Target, a bacterial Rieske 2Fe-2S domain-containing protein: MGKSRENKRKPPREGRTITVGRAESVPVGRGATVKMKDGSEIALFNVGGQFHAIENFCPHKGYPIADSRLYGNIVECEHHGWRFDVRNGECYTKAGCSLERFDVAIEDGWIRITI

Starting minibinder: GPPGPRFYVYFEDDAEDVYDDVLEEAKEYAKENGLKPLTEKQIREVFDKFMDIVVAVNQYYEESGIPITEEVEEKVEEFKDKALEKLFEEALKQ

In silico complex, binder last:
Amino acid sequence: MGKSRENKRKPPREGRTITVGRAESVPVGRGATVKMKDGSEIALFNVGGQFHAIENFCPHKGYPIADSRLYGNIVECEHHGWRFDVRNGECYTKAGCSLERFDVAIEDGWIRITI
Amino acid sequence: GPPGPRFYVYFEDDAEDVYDDVLEEAKEYAKENGLKPLTEKQIREVFDKFMDIVVAVNQYYEESGIPITEEVEEKVEEFKDKALEKLFEEALKQ
């Protein structure tokens, strides 16, 4: 559960951009998991050729969402049906439970995420 | 849904630094060996192959379960340096 006022302010970032992998590895309409060294995860989604990245953590019970069903820009956690806009992390199911969004770019076929 | 791809980013440096490092290493390598500078296309190809190797190293450590200690980070850094040098050598043969 996020803090409602804190959802407008993202936590401080390390300020670096990582090269994750090849964009062609993620089919249109599919999600992918990015696992970082500290054990945290980012959910990466290919929506019509555009990539979006949000926390891979449903705030309800902490379940991952990267493999969940994607309806356009909306991912639905398969455990309890919480719905998020992958473009910005907005939670449609409960106010104040938005996910952190990460900038993502495709450069020369490589996925780069700013963390 | 069915499991999607998984990426592991355990040994990644800042992407800006990686590309700049590849570029500078290419210039130094060519000078040290009395060779023509690599073209922009060749440098891009070296970068792509290098990143494929880094991706493979990340996968290896995930699958092996080896704890990522400071010693492992140092070994991987040395491996990455040697891999990059080898890629420059291969590029210059073409």

All structures and binding effects described here were predicted computationally, and none was measured.

## Mutant 1: Pro5Ile + Asp13Met

In the starting binder, Pro5 of the first strand rested on target Val26 and Ala32, while loop residue Asp13 only grazed target Arg16, Thr17 and Ile18. The modelled interface improved, and this became the best design so far. Ile5 kept the backbone hydrogen bond to target Thr33 and also reached Arg30, and Met13 lay against target Thr19. Added nonpolar contact probably helped, though neither mutation could be credited alone.

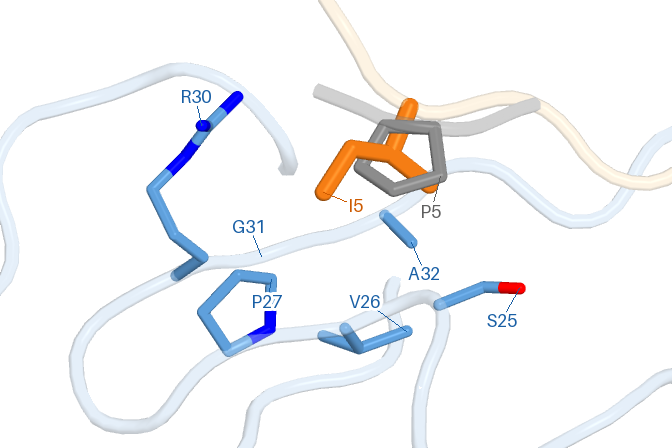
Pro5Ile near target Val26, Arg30 and Ala32, with the old side chain gray, the new one orange and target residues blue. The close-ups each come from a single predicted structure, whose polar contacts are dashed; the text goes by what most predictions agree on, which may be fewer bonds.

## Mutant 2: Pro2Val + Met51Phe

Binder Pro2 brushed target Arg30, and Met51, in the second helix, leaned on target Trp110. The predicted effect was strongly negative, and no reliable bound arrangement emerged. A rigid ring may fit poorly where flexible methionine had been.

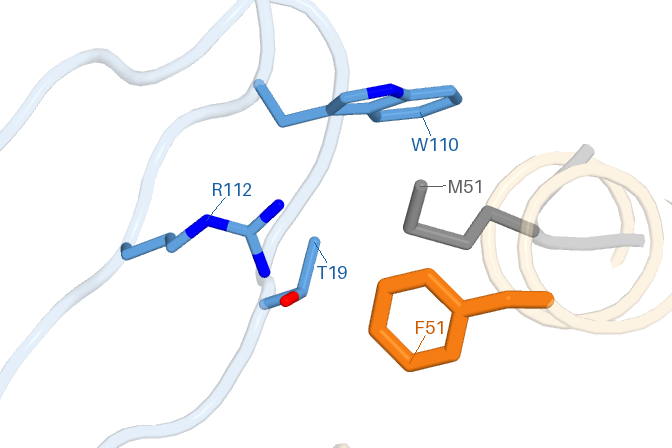
Met51Phe with target Thr19, Trp110 and Arg112.

## Mutant 3: Met51Leu + Asp52Ile

Both original binder residues touched target Trp110, and Asp52 also formed a salt bridge with target Arg22. This mutant scored far below the best design so far and could not be placed with confidence. Isoleucine cannot pair with arginine, and branched leucine may not reproduce methionine's fit.

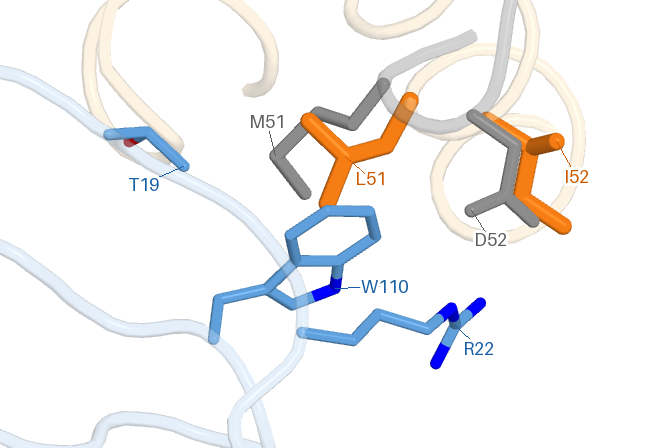
Met51Leu + Asp52Ile, overlaid on the earlier design's pose, with target Thr19, Arg22 and Trp110.

## Mutant 4: Val9Asp + Asp52Trp

Binder Val9 sat against target Ile18 and shared a backbone hydrogen bond with Lys35; binder Asp52 contacted target Arg22 and Trp110. The pair was predicted to be severely damaging, leaving the binding mode uncertain. Likely costs were a charge on a hydrophobic surface and the removal of the acid facing Arg22.

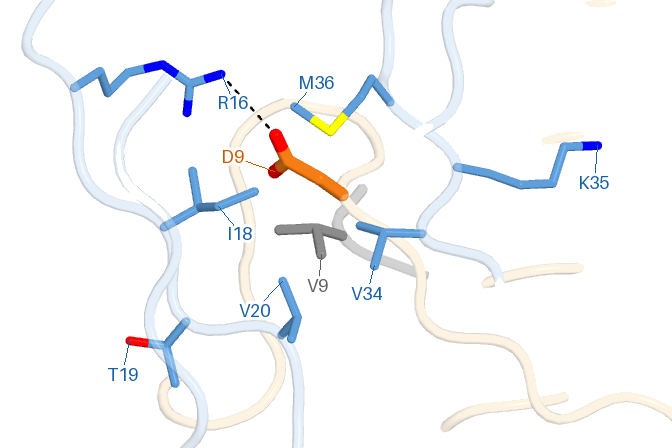
Val9Asp with target Ile18, Val20, Val34 and Met36.

## Mutant 5: Arg6Asn + Phe7Tyr

Binder Arg6 bonded to target Thr33 and Asp67, and Phe7 nestled among target residues including Val20, Val26, Ala32, Val34 and Ile111. The changes were predicted to be tolerated, with no clear gain, and were not kept. Tyr7 occupied the same pocket and hydrogen-bonded to the backbone of target Arg22, while Asn6 made only faint contact. A gain may have offset a loss, or both may have mattered little.

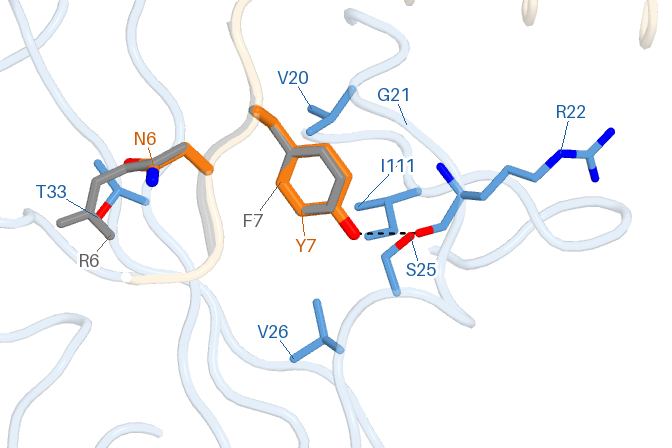
Arg6Asn + Phe7Tyr with target Val20, Arg22, Val26, Thr33 and Ile111.

## Mutant 6: Pro3Phe + Val9Thr

Binder Pro3 skimmed target Arg30, and Val9 met target Ile18. The modelled interface deteriorated. Phe3 found no lasting partner, while Thr9 kept valine's contacts and added a hydrogen bond to the backbone of target Lys35. Binder Tyr10 lost target Met36. A polar group may be a poor fit in these largely nonpolar surroundings.

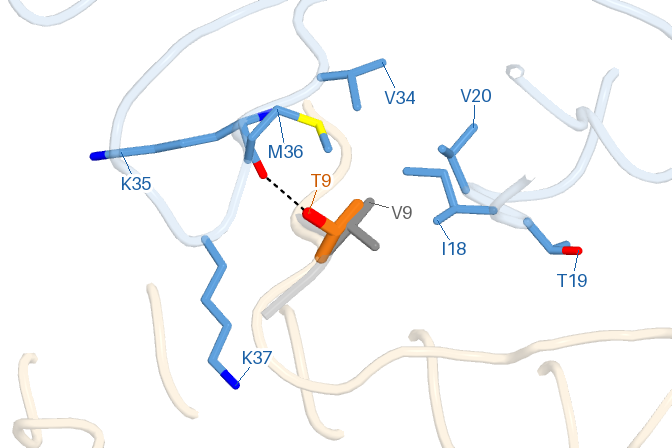
Val9Thr with target Ile18, Val34, Lys35 and Met36.

## Mutant 7: Phe7Glu + Met13Phe

Binder Phe7 filled the hydrophobic pocket around target Val20, Val26 and Val34, and Met13 touched target Thr19. The combination was computed to be highly unfavorable and gave no trustworthy complex. Since tyrosine had been accommodated at position 7, replacing the ring with a charge was the likelier cause.

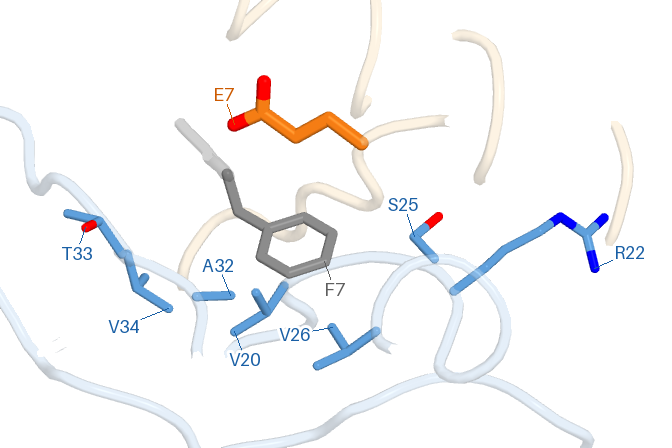
Phe7Glu, overlaid on the earlier design's pose, with target Val20, Val26, Ala32 and Val34.

## Mutant 8: Met13Asp + Val55Phe

Binder Met13 lay on target Thr19, while Val55, in the second helix, scarcely reached target Trp110. The predicted effect was negative. Phe55 spread across target Thr19, Val20, Gly21 and Trp110, but Asp13 had no stable contact, and binder Glu12 lost its salt bridge to target Arg16. Reverting position 13 may have loosened the loop, or the ring may have been too bulky.

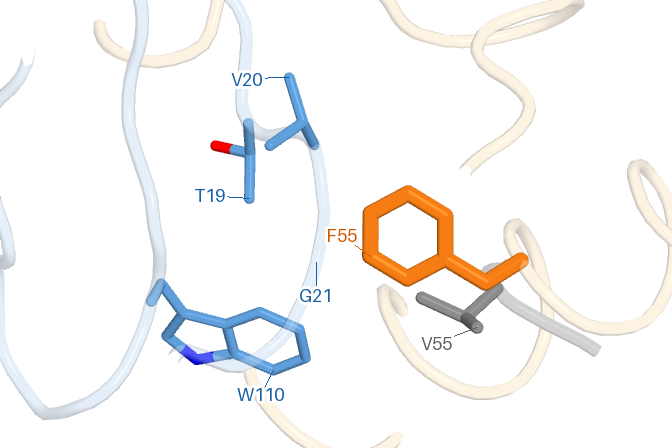
Val55Phe with target Thr19, Val20, Gly21 and Trp110.

## Mutant 9: Ile5Leu + Met51Ile

Binder Ile5 covered target Val26, Arg30 and Ala32, and Met51 adjoined target Trp110. The modelled interface deteriorated sharply. Yet Leu5 retained the same partners, and Ile51 touched target Thr19 as well as Trp110. Binder Arg44 lost its salt bridge to target Asp108, but so it had in mutant 5, and the contacts did not explain the drop.

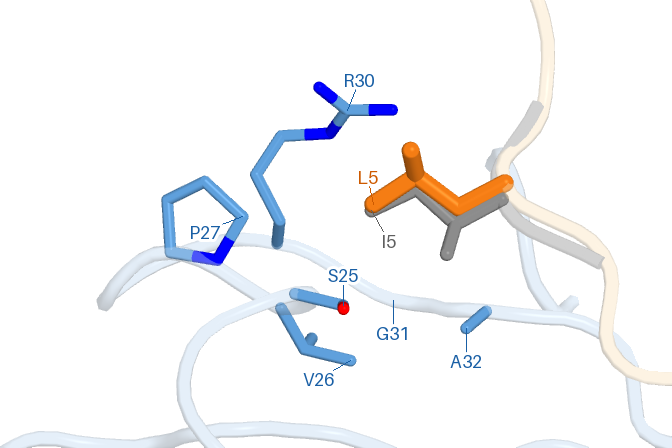
Ile5Leu with target Val26, Arg30 and Ala32.

## Mutant 10: Ile5Leu + Met51Trp

The same binder residues were replaced: Ile5 by target Val26, Arg30 and Ala32, and Met51 by target Trp110. The mutant scored far below the best design so far, with no dependable docking. Large predicted losses had now accompanied four different replacements of Met51, suggesting a need for its slender, flexible chain, although a second mutation was always present.

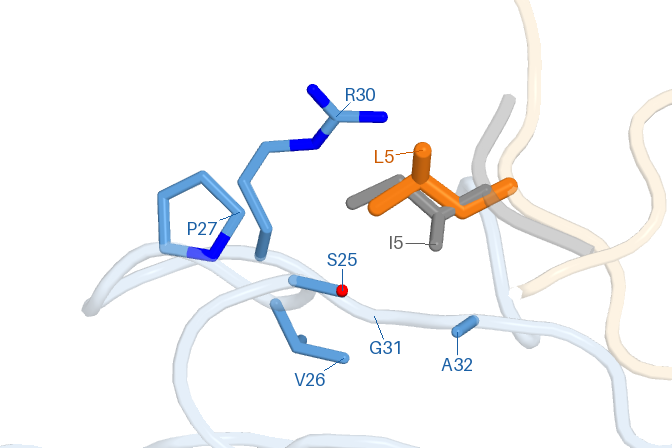
Ile5Leu with target Ser25, Val26, Pro27, Arg30, Gly31 and Ala32.

## Mutant 11: Asp14Lys + Asp48Phe

Binder Asp14 hydrogen-bonded to target Thr19 and paired with Arg112, while helical Asp48 hydrogen-bonded to target Trp110. The result was computed to be unfavorable. Phe48 settled against target Arg22 and Trp110, but Lys14 held on to nothing. Reversing the charge beside target Arg112 plausibly cost more than the ring supplied.

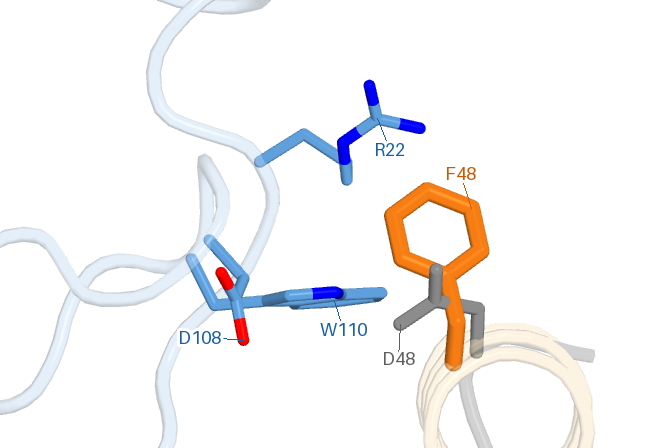
Asp48Phe with target Arg22, Asp108 and Trp110.

## Mutant 12: Tyr10Leu + Asp48Tyr

Binder Tyr10, just past the strand, rested on target Met36 and Lys37, and Asp48 bonded to target Trp110. These mutations were predicted to be damaging. Tyr48 touched Trp110 and hydrogen-bonded to target Asp108, whereas Leu10 hardly reached Lys37. Leucine was probably too short to replace the ring.

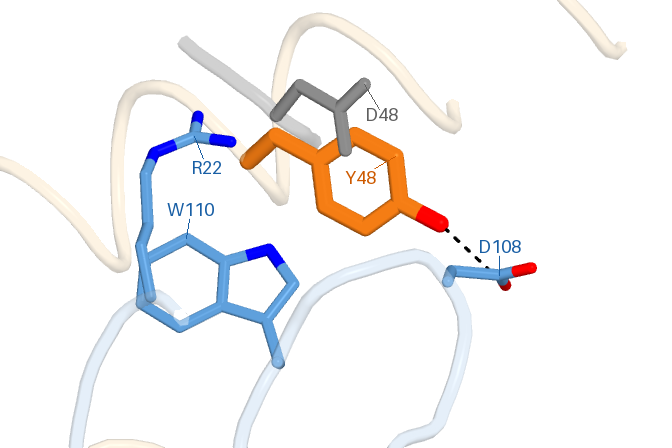
Asp48Tyr with target Arg22, Asp108 and Trp110.

## Mutant 13: Pro2Gly + Val55Ile

Binder Pro2 and Val55 made only marginal contact with target Arg30 and Trp110, respectively. The pair was predicted to be advantageous and was carried forward as the best design so far. Gly2 remained peripheral, but Ile55 now sat against Trp110. Binder Met13 traded side-chain contact with target Thr19 for a backbone hydrogen bond, and Asp48 and Asp52 let go of Trp110. One extra carbon at position 55 may have improved the fit, though that mutation was not isolated.

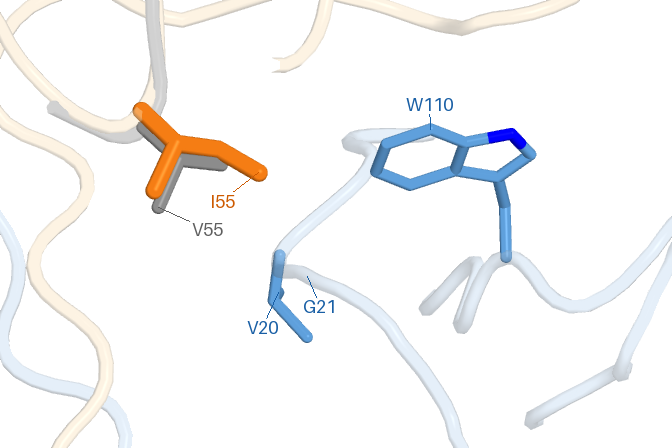
Val55Ile with target Val20, Gly21 and Trp110.

## Mutant 14: Tyr10Leu + Lys75Glu

Binder Tyr10 lay across target Met36 and Lys37; Lys75, in the third helix, had no regular target partner. The mutant scored below the new best design. Glu75 also stayed clear of the target, Leu10 only brushed the tyrosine's partners, and binder Ile68 lost target Lys37. This pointed toward the missing ring.

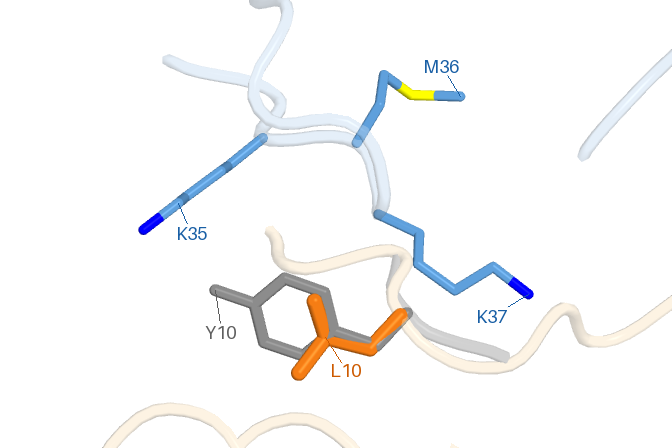
Tyr10Leu with target Lys35, Met36 and Lys37.

## Mutant 15: Tyr10Leu + Phe47Tyr

Binder Tyr10 contacted target Met36 and Lys37, and Phe47, in the second helix, abutted target Trp110. The predicted effect was negative. Tyr47 kept that contact and added a hydrogen bond to target Arg112, but Leu10 retained only a trace of contact with Lys37. Any benefit from the hydroxyl was apparently outweighed.

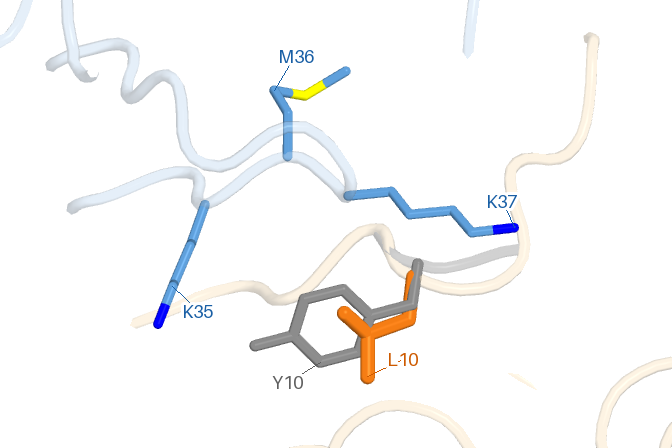
Tyr10Leu beside target Met36 and Lys37.

## Mutant 16: Tyr10Leu + Lys80Tyr

Loop residue Tyr10, on target Met36 and Lys37, was changed together with binder Lys80, which lay away from the interface. The modelled interface deteriorated. Tyr80 formed no lasting contact, and Leu10 merely grazed target Lys35 and Lys37. With four different partner mutations, Tyr10Leu was the common factor and the likely cause of the predicted losses.

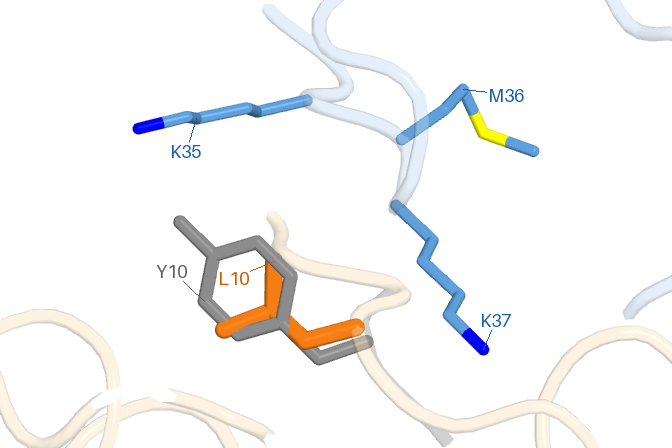
Tyr10Leu near target Lys35, Met36 and Lys37.

## Mutant 17: Val9Ile + Glu73Asp

Binder Val9 touched target Ile18 and Val20, and Glu73, in the third helix, formed a salt bridge with target Lys37. The pair was computed to be unfavorable. Asp73 kept the bridge, and Ile9 added contact with target Met36 and a backbone hydrogen bond to Lys37. The contacts offered no explanation for the decline.

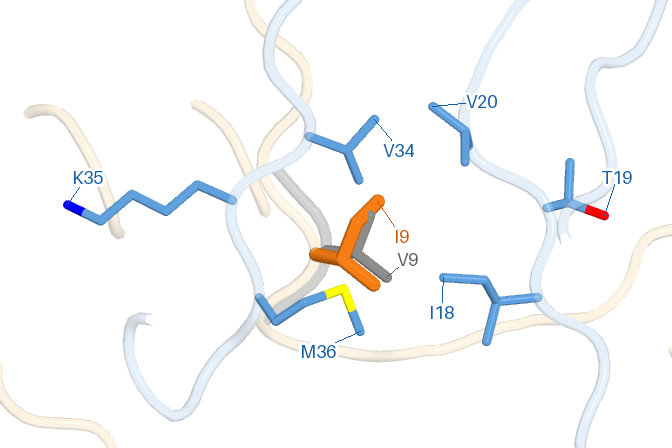
Val9Ile with target Ile18, Val20, Val34 and Met36.

## Final design

The best design overall was mutant 13, carrying Pro2Gly + Pro5Ile + Asp13Met + Val55Ile. It scored above the starting binder, and its interface was predicted with confidence.

Final sequence: GGPGIRFYVYFEMDAEDVYDDVLEEAKEYAKENGLKPLTEKQIREVFDKFMDIVIAVNQYYEESGIPITEEVEEKVEEFKDKALEKLFEEALKQ

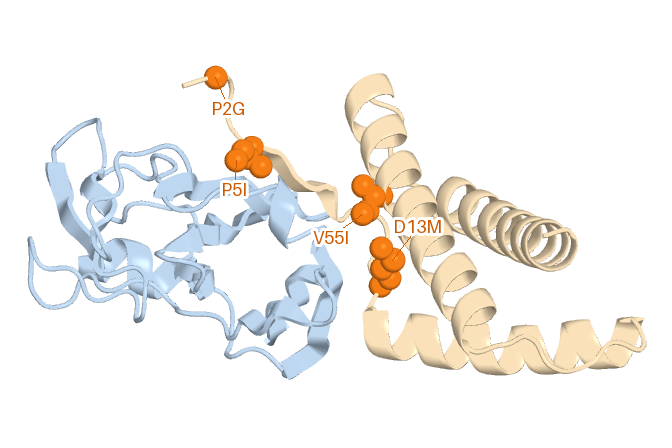
The final complex, with the target pale blue, the binder pale orange and side chains that differ from the start as orange spheres.

## What the predictions favor

Because mutations came in pairs, preferences at single positions remain inferences. The predictions favor a binder strand that pairs with the target backbone at Thr33 and Lys35. Along it, they favor isoleucine at binder position 5, over target Val26 and Ala32; an aromatic ring at 7, in the hydrophobic pocket; and valine at 9, against target Ile18 and Val20. In the following loop, they favor Tyr10 on target Met36 and Lys37, Met13 near target Thr19, and an acid at 14 facing target Arg112.

On the second helix, the predictions favor surrounding target Trp110 with binder Phe47, flexible Met51 and moderately sized Ile55, while Asp52 pairs with target Arg22.

They argue against charges at binder positions 7 and 9, leucine at 5 or 10, replacing Met51, and removing the acids at 14 and 52. Aromatic residues at 48 and phenylalanine at 55 added contacts, but the mutants carrying them scored lower, so extra contact alone was a poor guide to predicted binding.